# Side-chain changes in a nanobody modelled against a TfoX C-terminal domain protein

The target was a TfoX C-terminal domain-containing protein from Alphaproteobacteria, and the sequence used may represent a single domain of it. The site comprised helical segments and an intervening loop, where hydrophobic side chains lay among charged and polar ones.

Target sequence: MIIQEAASKDHQMPDNSILSMRNLGPVMAAQLADIGILTRADLQAVGAVEAFHRLRITQGRHINRTALHAMFAALVDCDWRALPTEIKAKLDREAGLETRRRR

Starting nanobody (VHH) sequence: QWQLVESGGGLVQAGGSLRLSCTASGFTFSIGLMGWYRQTAGNEREWVAFITSDGITFQADSVKGRFTISRDNAKNTVYLQMNSLKPEDTAVYYCAALPSGPGSELHWGQGTPVTVSS

Backbone model:
Amino acid sequence: MIIQEAASKDHQMPDNSILSMRNLGPVMAAQLADIGILTRADLQAVGAVEAFHRLRITQGRHINRTALHAMFAALVDCDWRALPTEIKAKLDREAGLETRRRR
Amino acid sequence: QWQLVESGGGLVQAGGSLRLSCTASGFTFSIGLMGWYRQTAGNEREWVAFITSDGITFQADSVKGRFTISRDNAKNTVYLQMNSLKPEDTAVYYCAALPSGPGSELHWGQGTPVTVSS
């Protein structure tokens, strides 16, 4: 039943879910679910840059570089704020974002 | 606690090759970033390359095609293979690591000098 499916989400394995990942919260999890990325393994298989492209295509320009950085940092299990600036800059270039010089 | 120790620096002729190593001790690498920066006198350090625990690599444009980063998780060691070296590659090369977990921040090794003579 549809109601039991909704009720049984309390039994979902949060360890494998997007919500269990460092840096990723409910808004990002919903956005990723809209493009079929439901688990850590799904995001890992797609990769942060490709996931970012799909999100921009389906959900528009409000998906910004913070989302890109958060997804990458989640995959390497690090705080996105601690990512080296140079990694953030490289991710931005690979994602086709504006290339402004940064330290 | 844990530390990063570089080795493999030295003097090499232009066009030659050199392999840098960096071993982490007191740390278990299962997730995170390891990599290399370099610094010349009077300049800010320059990023060279990073590698994830899963082997995904990122390289600065200035070294793309010439330098290859790799990692041996069993030895907790990251390597930088530097080929087709040029005098402008002369610098102190620093190992860097970003451990996972709360409060993580980039850690640095002591640096290993590389001199490329023409």

All structures and effects on binding were computed, and none was measured in an experiment. Residues are numbered sequentially along each chain, without an antibody numbering scheme. Each variant made one change to the best design so far and was compared with that design.

## CDR3 and CDR2 around target Cys78 to Ile87

L98V, in CDR3, was predicted to be damaging. Binder Leu98 had rested against Cys78, Ala82 and Leu83 of the target, whereas the valine variant could not be placed reliably. Valine is shorter and may have reached this patch less well, so leucine was kept.

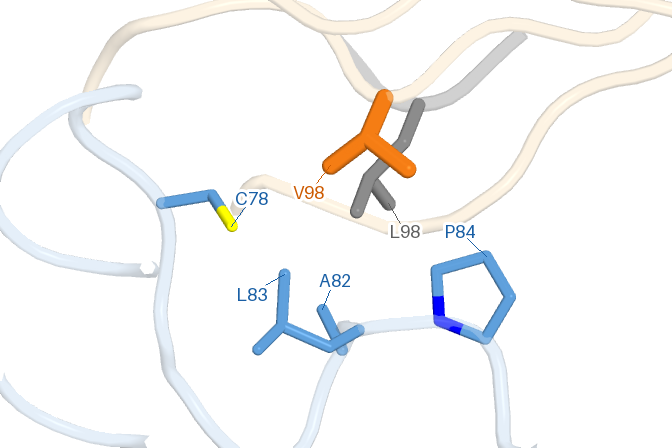
L98V beside target Cys78, Ala82, Leu83 and Pro84, with the old side chain in gray, the new one in orange and target residues in blue. Only one of the repeated predictions is pictured each time, with dashes for its possible hydrogen bonds; a bond that most other predictions lack is treated as absent in the text.

The CDR3 variant L106H was expected to be a weaker binder. Binder Leu106 had packed against target Pro84, and with histidine the binding arrangement became uncertain. A polar imidazole may have been a poorer partner for the nonpolar proline ring.

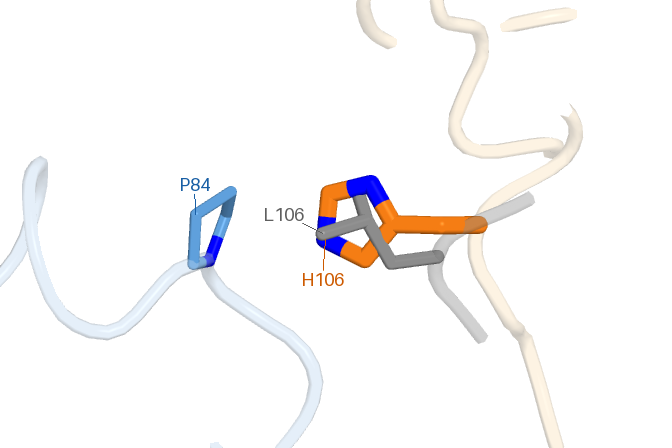
L106H beside target Pro84.

F50W, in CDR2, was predicted to be advantageous and was carried forward. Tryptophan lay against target Pro84 and Ile87, as phenylalanine had, and its larger ring plausibly covered them more fully. Elsewhere, the backbone of binder Gly101 gained a hydrogen bond to target Arg22, while binder Leu106 lost its packing against Pro84.

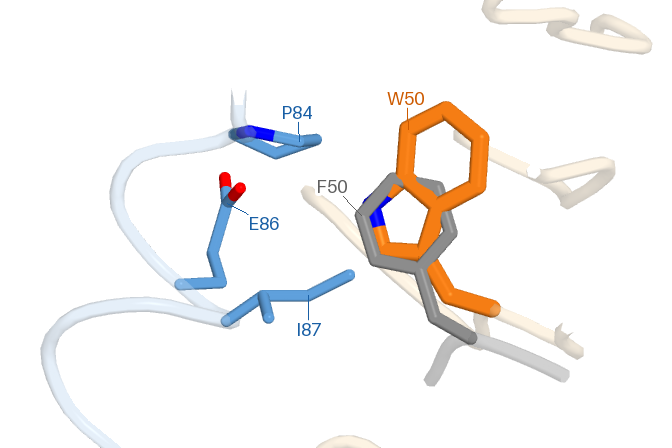
F50W with target Pro84, Glu86 and Ile87.

A weaker binder was expected from S104Y, in CDR3. Binder Ser104 had only grazed target Arg22, Cys78, Asp79 and Ala82, and tyrosine brushed Ala82 alone. The aromatic ring apparently added bulk without finding a surface to settle on.

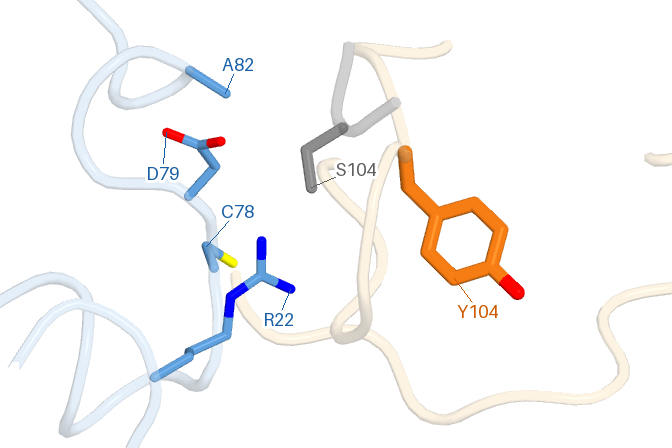
S104Y with target Arg22, Cys78, Asp79 and Ala82.

## CDR2 against the target helices

The CDR2 change F58Y was predicted to be damaging. Both rings contacted target Phe72, Ile87 and Lys90, but the nanobody sat differently on the target with tyrosine. The unchanged partners did not explain the result, although the added hydroxyl may have been awkward to accommodate in largely nonpolar surroundings.

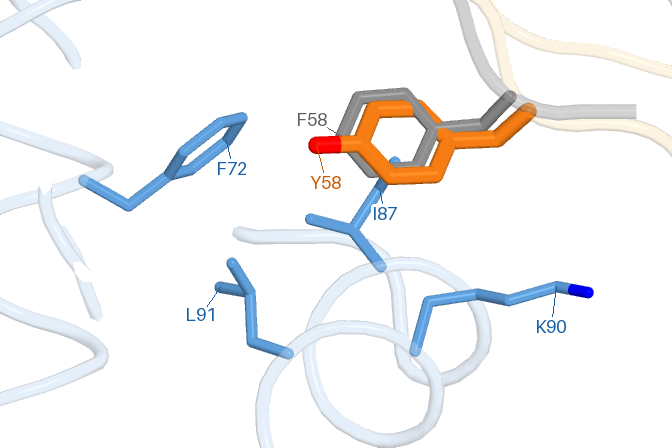
F58Y with target Phe72, Ile87, Lys90 and Leu91.

With F58L at the same position, the nanobody was expected to be a weaker binder. Leucine retained the contacts with target Ile87 and Lys90 but no longer reached Phe72. Hydrophobic character alone therefore seemed insufficient, and binder Phe58 stayed in place.

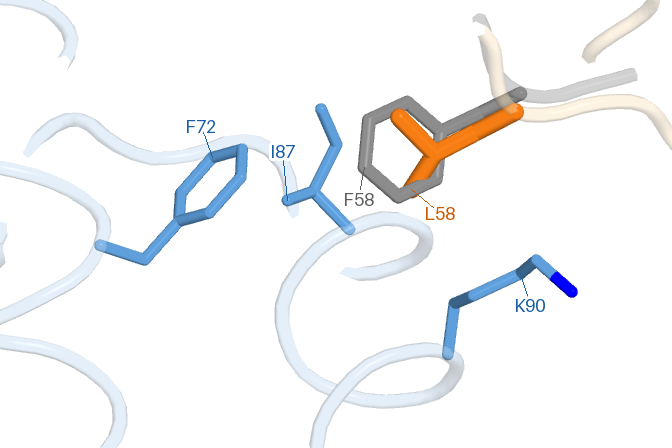
F58L with target Phe72, Ile87 and Lys90.

## CDR1 beside the target loop

G32D, in CDR1, was predicted to be severely damaging. Binder Gly32 had made only glancing contact with target Val76 and Cys78, and no dependable complex was obtained with aspartate. Crowding was one possible cause, perhaps compounded by a negative charge near target Asp77 and Asp79.

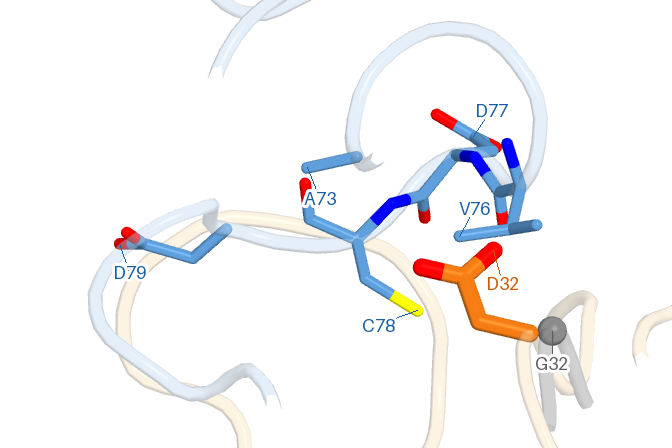
G32D laid onto the earlier design's pose, with target Ala73, Val76, Asp77, Cys78 and Asp79.

The G32I variant was expected to be a much weaker binder. Glycine had sat lightly against target Val76 and Cys78, but isoleucine left the nanobody without a well-defined position. A hydrophobic residue would ordinarily suit such neighbours, which suggested a problem of size or backbone geometry.

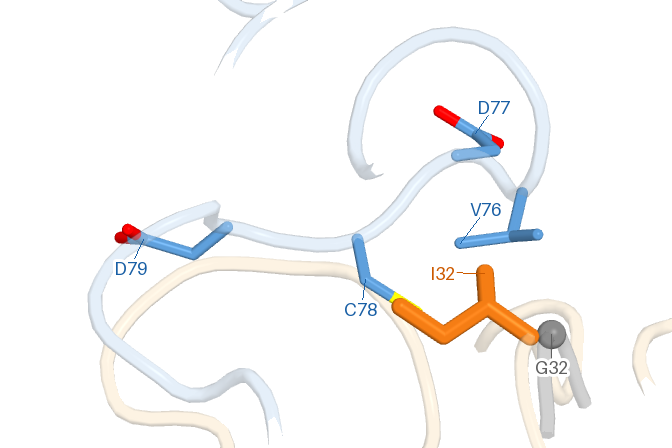
G32I superimposed on the earlier design's pose, with target Val76, Asp77, Cys78 and Asp79.

For G32A, the predicted effect was strongly damaging. Adding just a methyl group where glycine had skirted target Val76 and Cys78 made the modelled complex unreliable. Together, the replacements suggested that binder Gly32 allowed a close approach or a backbone conformation that side chains disrupted, despite contributing little contact itself.

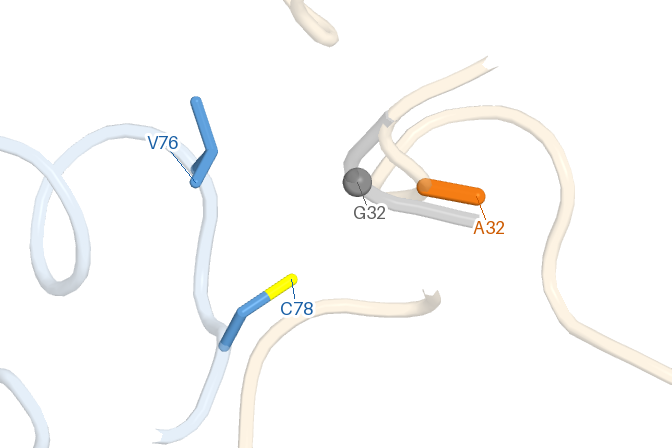
G32A laid onto the earlier design's pose, with target Val76 and Cys78.

L33N, at the adjacent CDR1 position, was expected to give a far weaker binder. Binder Leu33 had packed against target Pro84 and Ile87, and the asparagine variant had no trustworthy placement. Asparagine is close to leucine in size, so the likely cost lay in putting a polar amide against a hydrophobic patch.

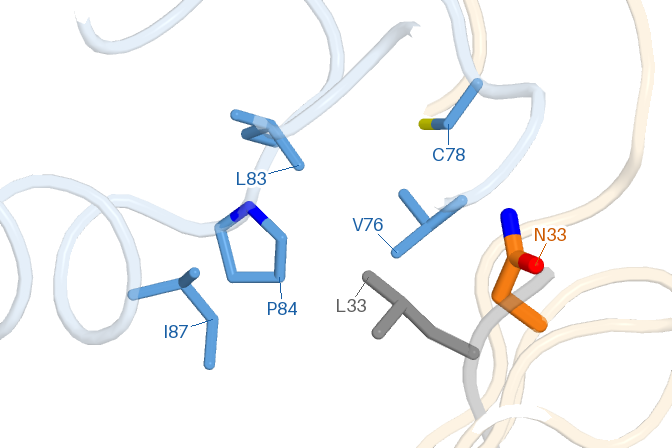
L33N with target Val76, Cys78, Leu83, Pro84 and Ile87.

## CDR2 and CDR3 across the hydrophobic surface

W50I, in CDR2, was predicted to be highly damaging. Binder Trp50 had covered target Pro84 and Ile87, while isoleucine yielded no convincing complex. A small branched side chain probably could not replace the broad aromatic face, consistent with the earlier preference for tryptophan over phenylalanine.

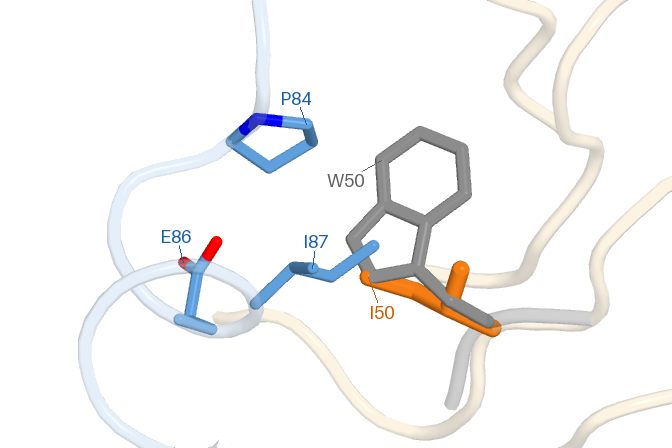
W50I superimposed on the earlier design's pose, with target Pro84, Glu86 and Ile87.

The CDR2 variant D54F was expected to be a stronger binder and became the best design so far. Binder Asp54 had formed a hydrogen bond to target Gln44, whereas phenylalanine packed against Gln44, Leu75 and Val76. Binder Leu33 also gained contact with Val76, and the hydrogen bond from binder Gly101 to target Arg22 disappeared. The added nonpolar packing appeared to outweigh the lost hydrogen bonds.

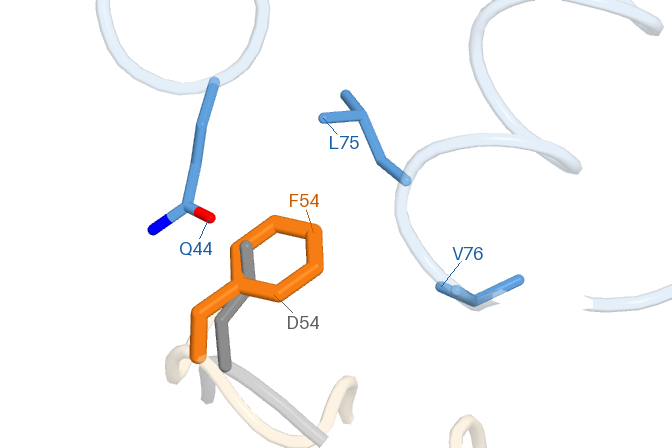
D54F with target Gln44, Leu75 and Val76.

L98V, made in CDR3 of the design now carrying Trp50 and Phe54, was predicted to be tolerated, with no clear gain or loss. Leucine had contacted target Cys78 and Ala82, and valine kept only Cys78, against which binder Ser104 now also packed. Binder Phe58 lost contact with target Leu91, binder Gln59 lost a backbone hydrogen bond to target Lys90, and binder Asp61 lost a salt bridge to target Arg93. These contacts did not readily explain the neutral outcome. Better packing in CDR2 may have made the nanobody less reliant on Leu98 than the starting design had been. Leucine was retained.

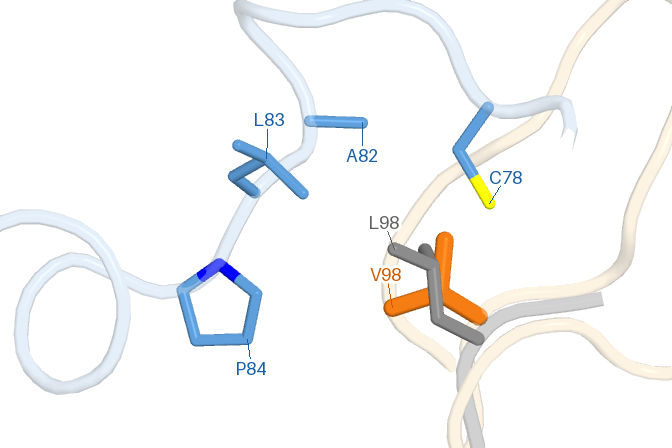
L98V with target Cys78, Ala82, Leu83 and Pro84.

L106I, in CDR3, was predicted to be advantageous and was kept in the best design so far. Leucine by then made only marginal contact with target Pro84, and the same was true of isoleucine. Branching nearer the backbone can influence loop shape, but the contacts themselves offered no explanation.

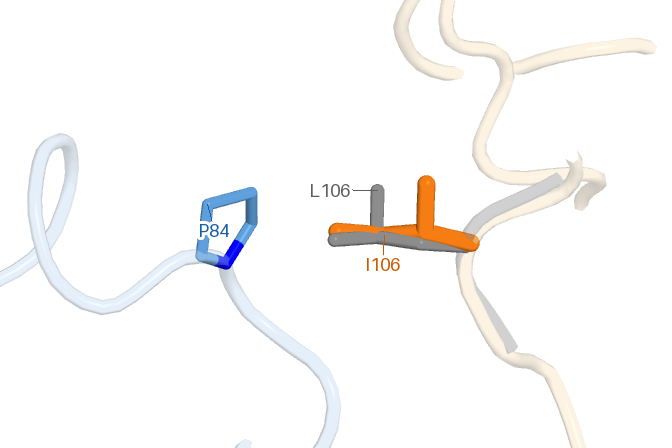
L106I beside target Pro84.

A much weaker binder was expected from F58P, in CDR2. Binder Phe58 had spanned target Phe72, Ile87, Lys90 and Leu91, of which proline reached only Ile87. Proline also restricts the backbone and lacks an amide hydrogen, so local distortion may have added to the loss of packing.

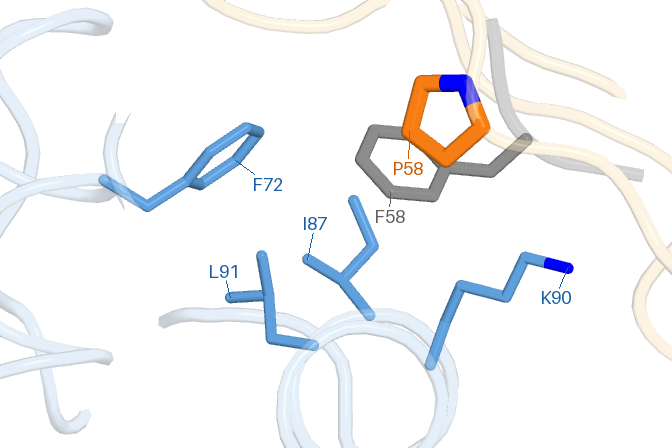
F58P with target Phe72, Ile87, Lys90 and Leu91.

The CDR2 change F54E was predicted to be damaging. Glutamate lay against target Gln44 and hydrogen-bonded to it, but gave up the contacts that phenylalanine had made with Leu75 and Val76. Binder Leu33 also lost its packing against Val76, and a hydrogen bond between the backbones of binder Gly101 and target Asp77 was lost. As with aspartate, bonding to Gln44 seemed a poor substitute for covering the hydrophobic residues beside it.

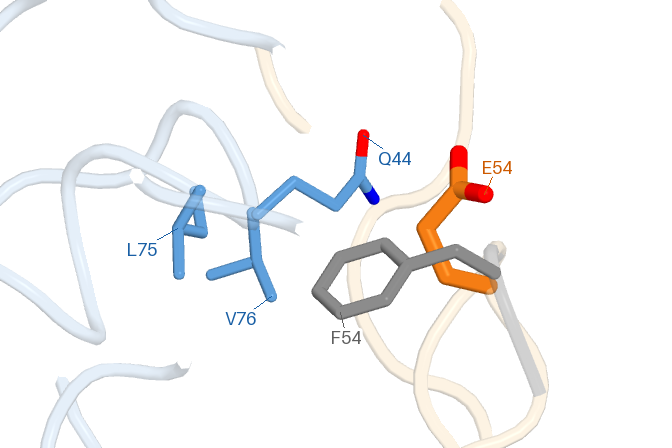
F54E with target Gln44, Leu75 and Val76.

## The interface as a whole

The best design overall carried F50W, D54F and L106I. It was expected to be a much stronger binder than the starting nanobody, and its interface was modelled with confidence.

Sequence of the best design: QWQLVESGGGLVQAGGSLRLSCTASGFTFSIGLMGWYRQTAGNEREWVAWITSFGITFQADSVKGRFTISRDNAKNTVYLQMNSLKPEDTAVYYCAALPSGPGSEIHWGQGTPVTVSS

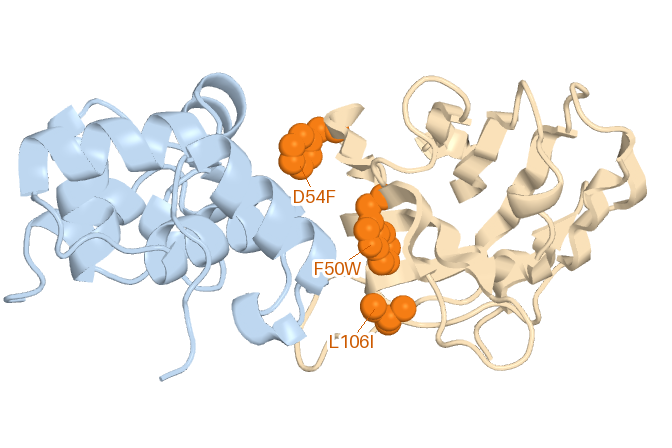
The whole final complex, with the target in pale blue, the binder in pale orange and the side chains changed by F50W, D54F and L106I as orange spheres.

The predictions favored broad nonpolar coverage of this target, largely from aromatic residues in CDR2. Binder Trp50 and Leu33 shared target Pro84 and Ile87, binder Phe54 covered target Leu75 and Val76, and binder Phe58 stretched from target Phe72 to the helix bearing Ile87, Lys90 and Leu91. In CDR3, isoleucine was preferred at position 106 for reasons that remained unclear, while the advantage of leucine over valine at position 98 depended on the rest of the design.

Polar contacts bordered this core, although their contributions were not tested by substitution. Binder Tyr37 hydrogen-bonded to target Glu86, and binder Asp61 formed salt bridges with target Lys90 and Arg93. Binder Ser100 and Gly101 hydrogen-bonded to the target backbone at Val76 and Asp77, respectively.

For a binder in this orientation, the predictions thus favored glycine at position 32, leucine at 33, a large aromatic ring at 50, and phenylalanine at 54 and 58. They argued against adding a side chain at 32, placing polar or acidic residues at 33, 54 or 106, introducing tyrosine at 58 or 104, and removing the aromatic ring at 50 or 58.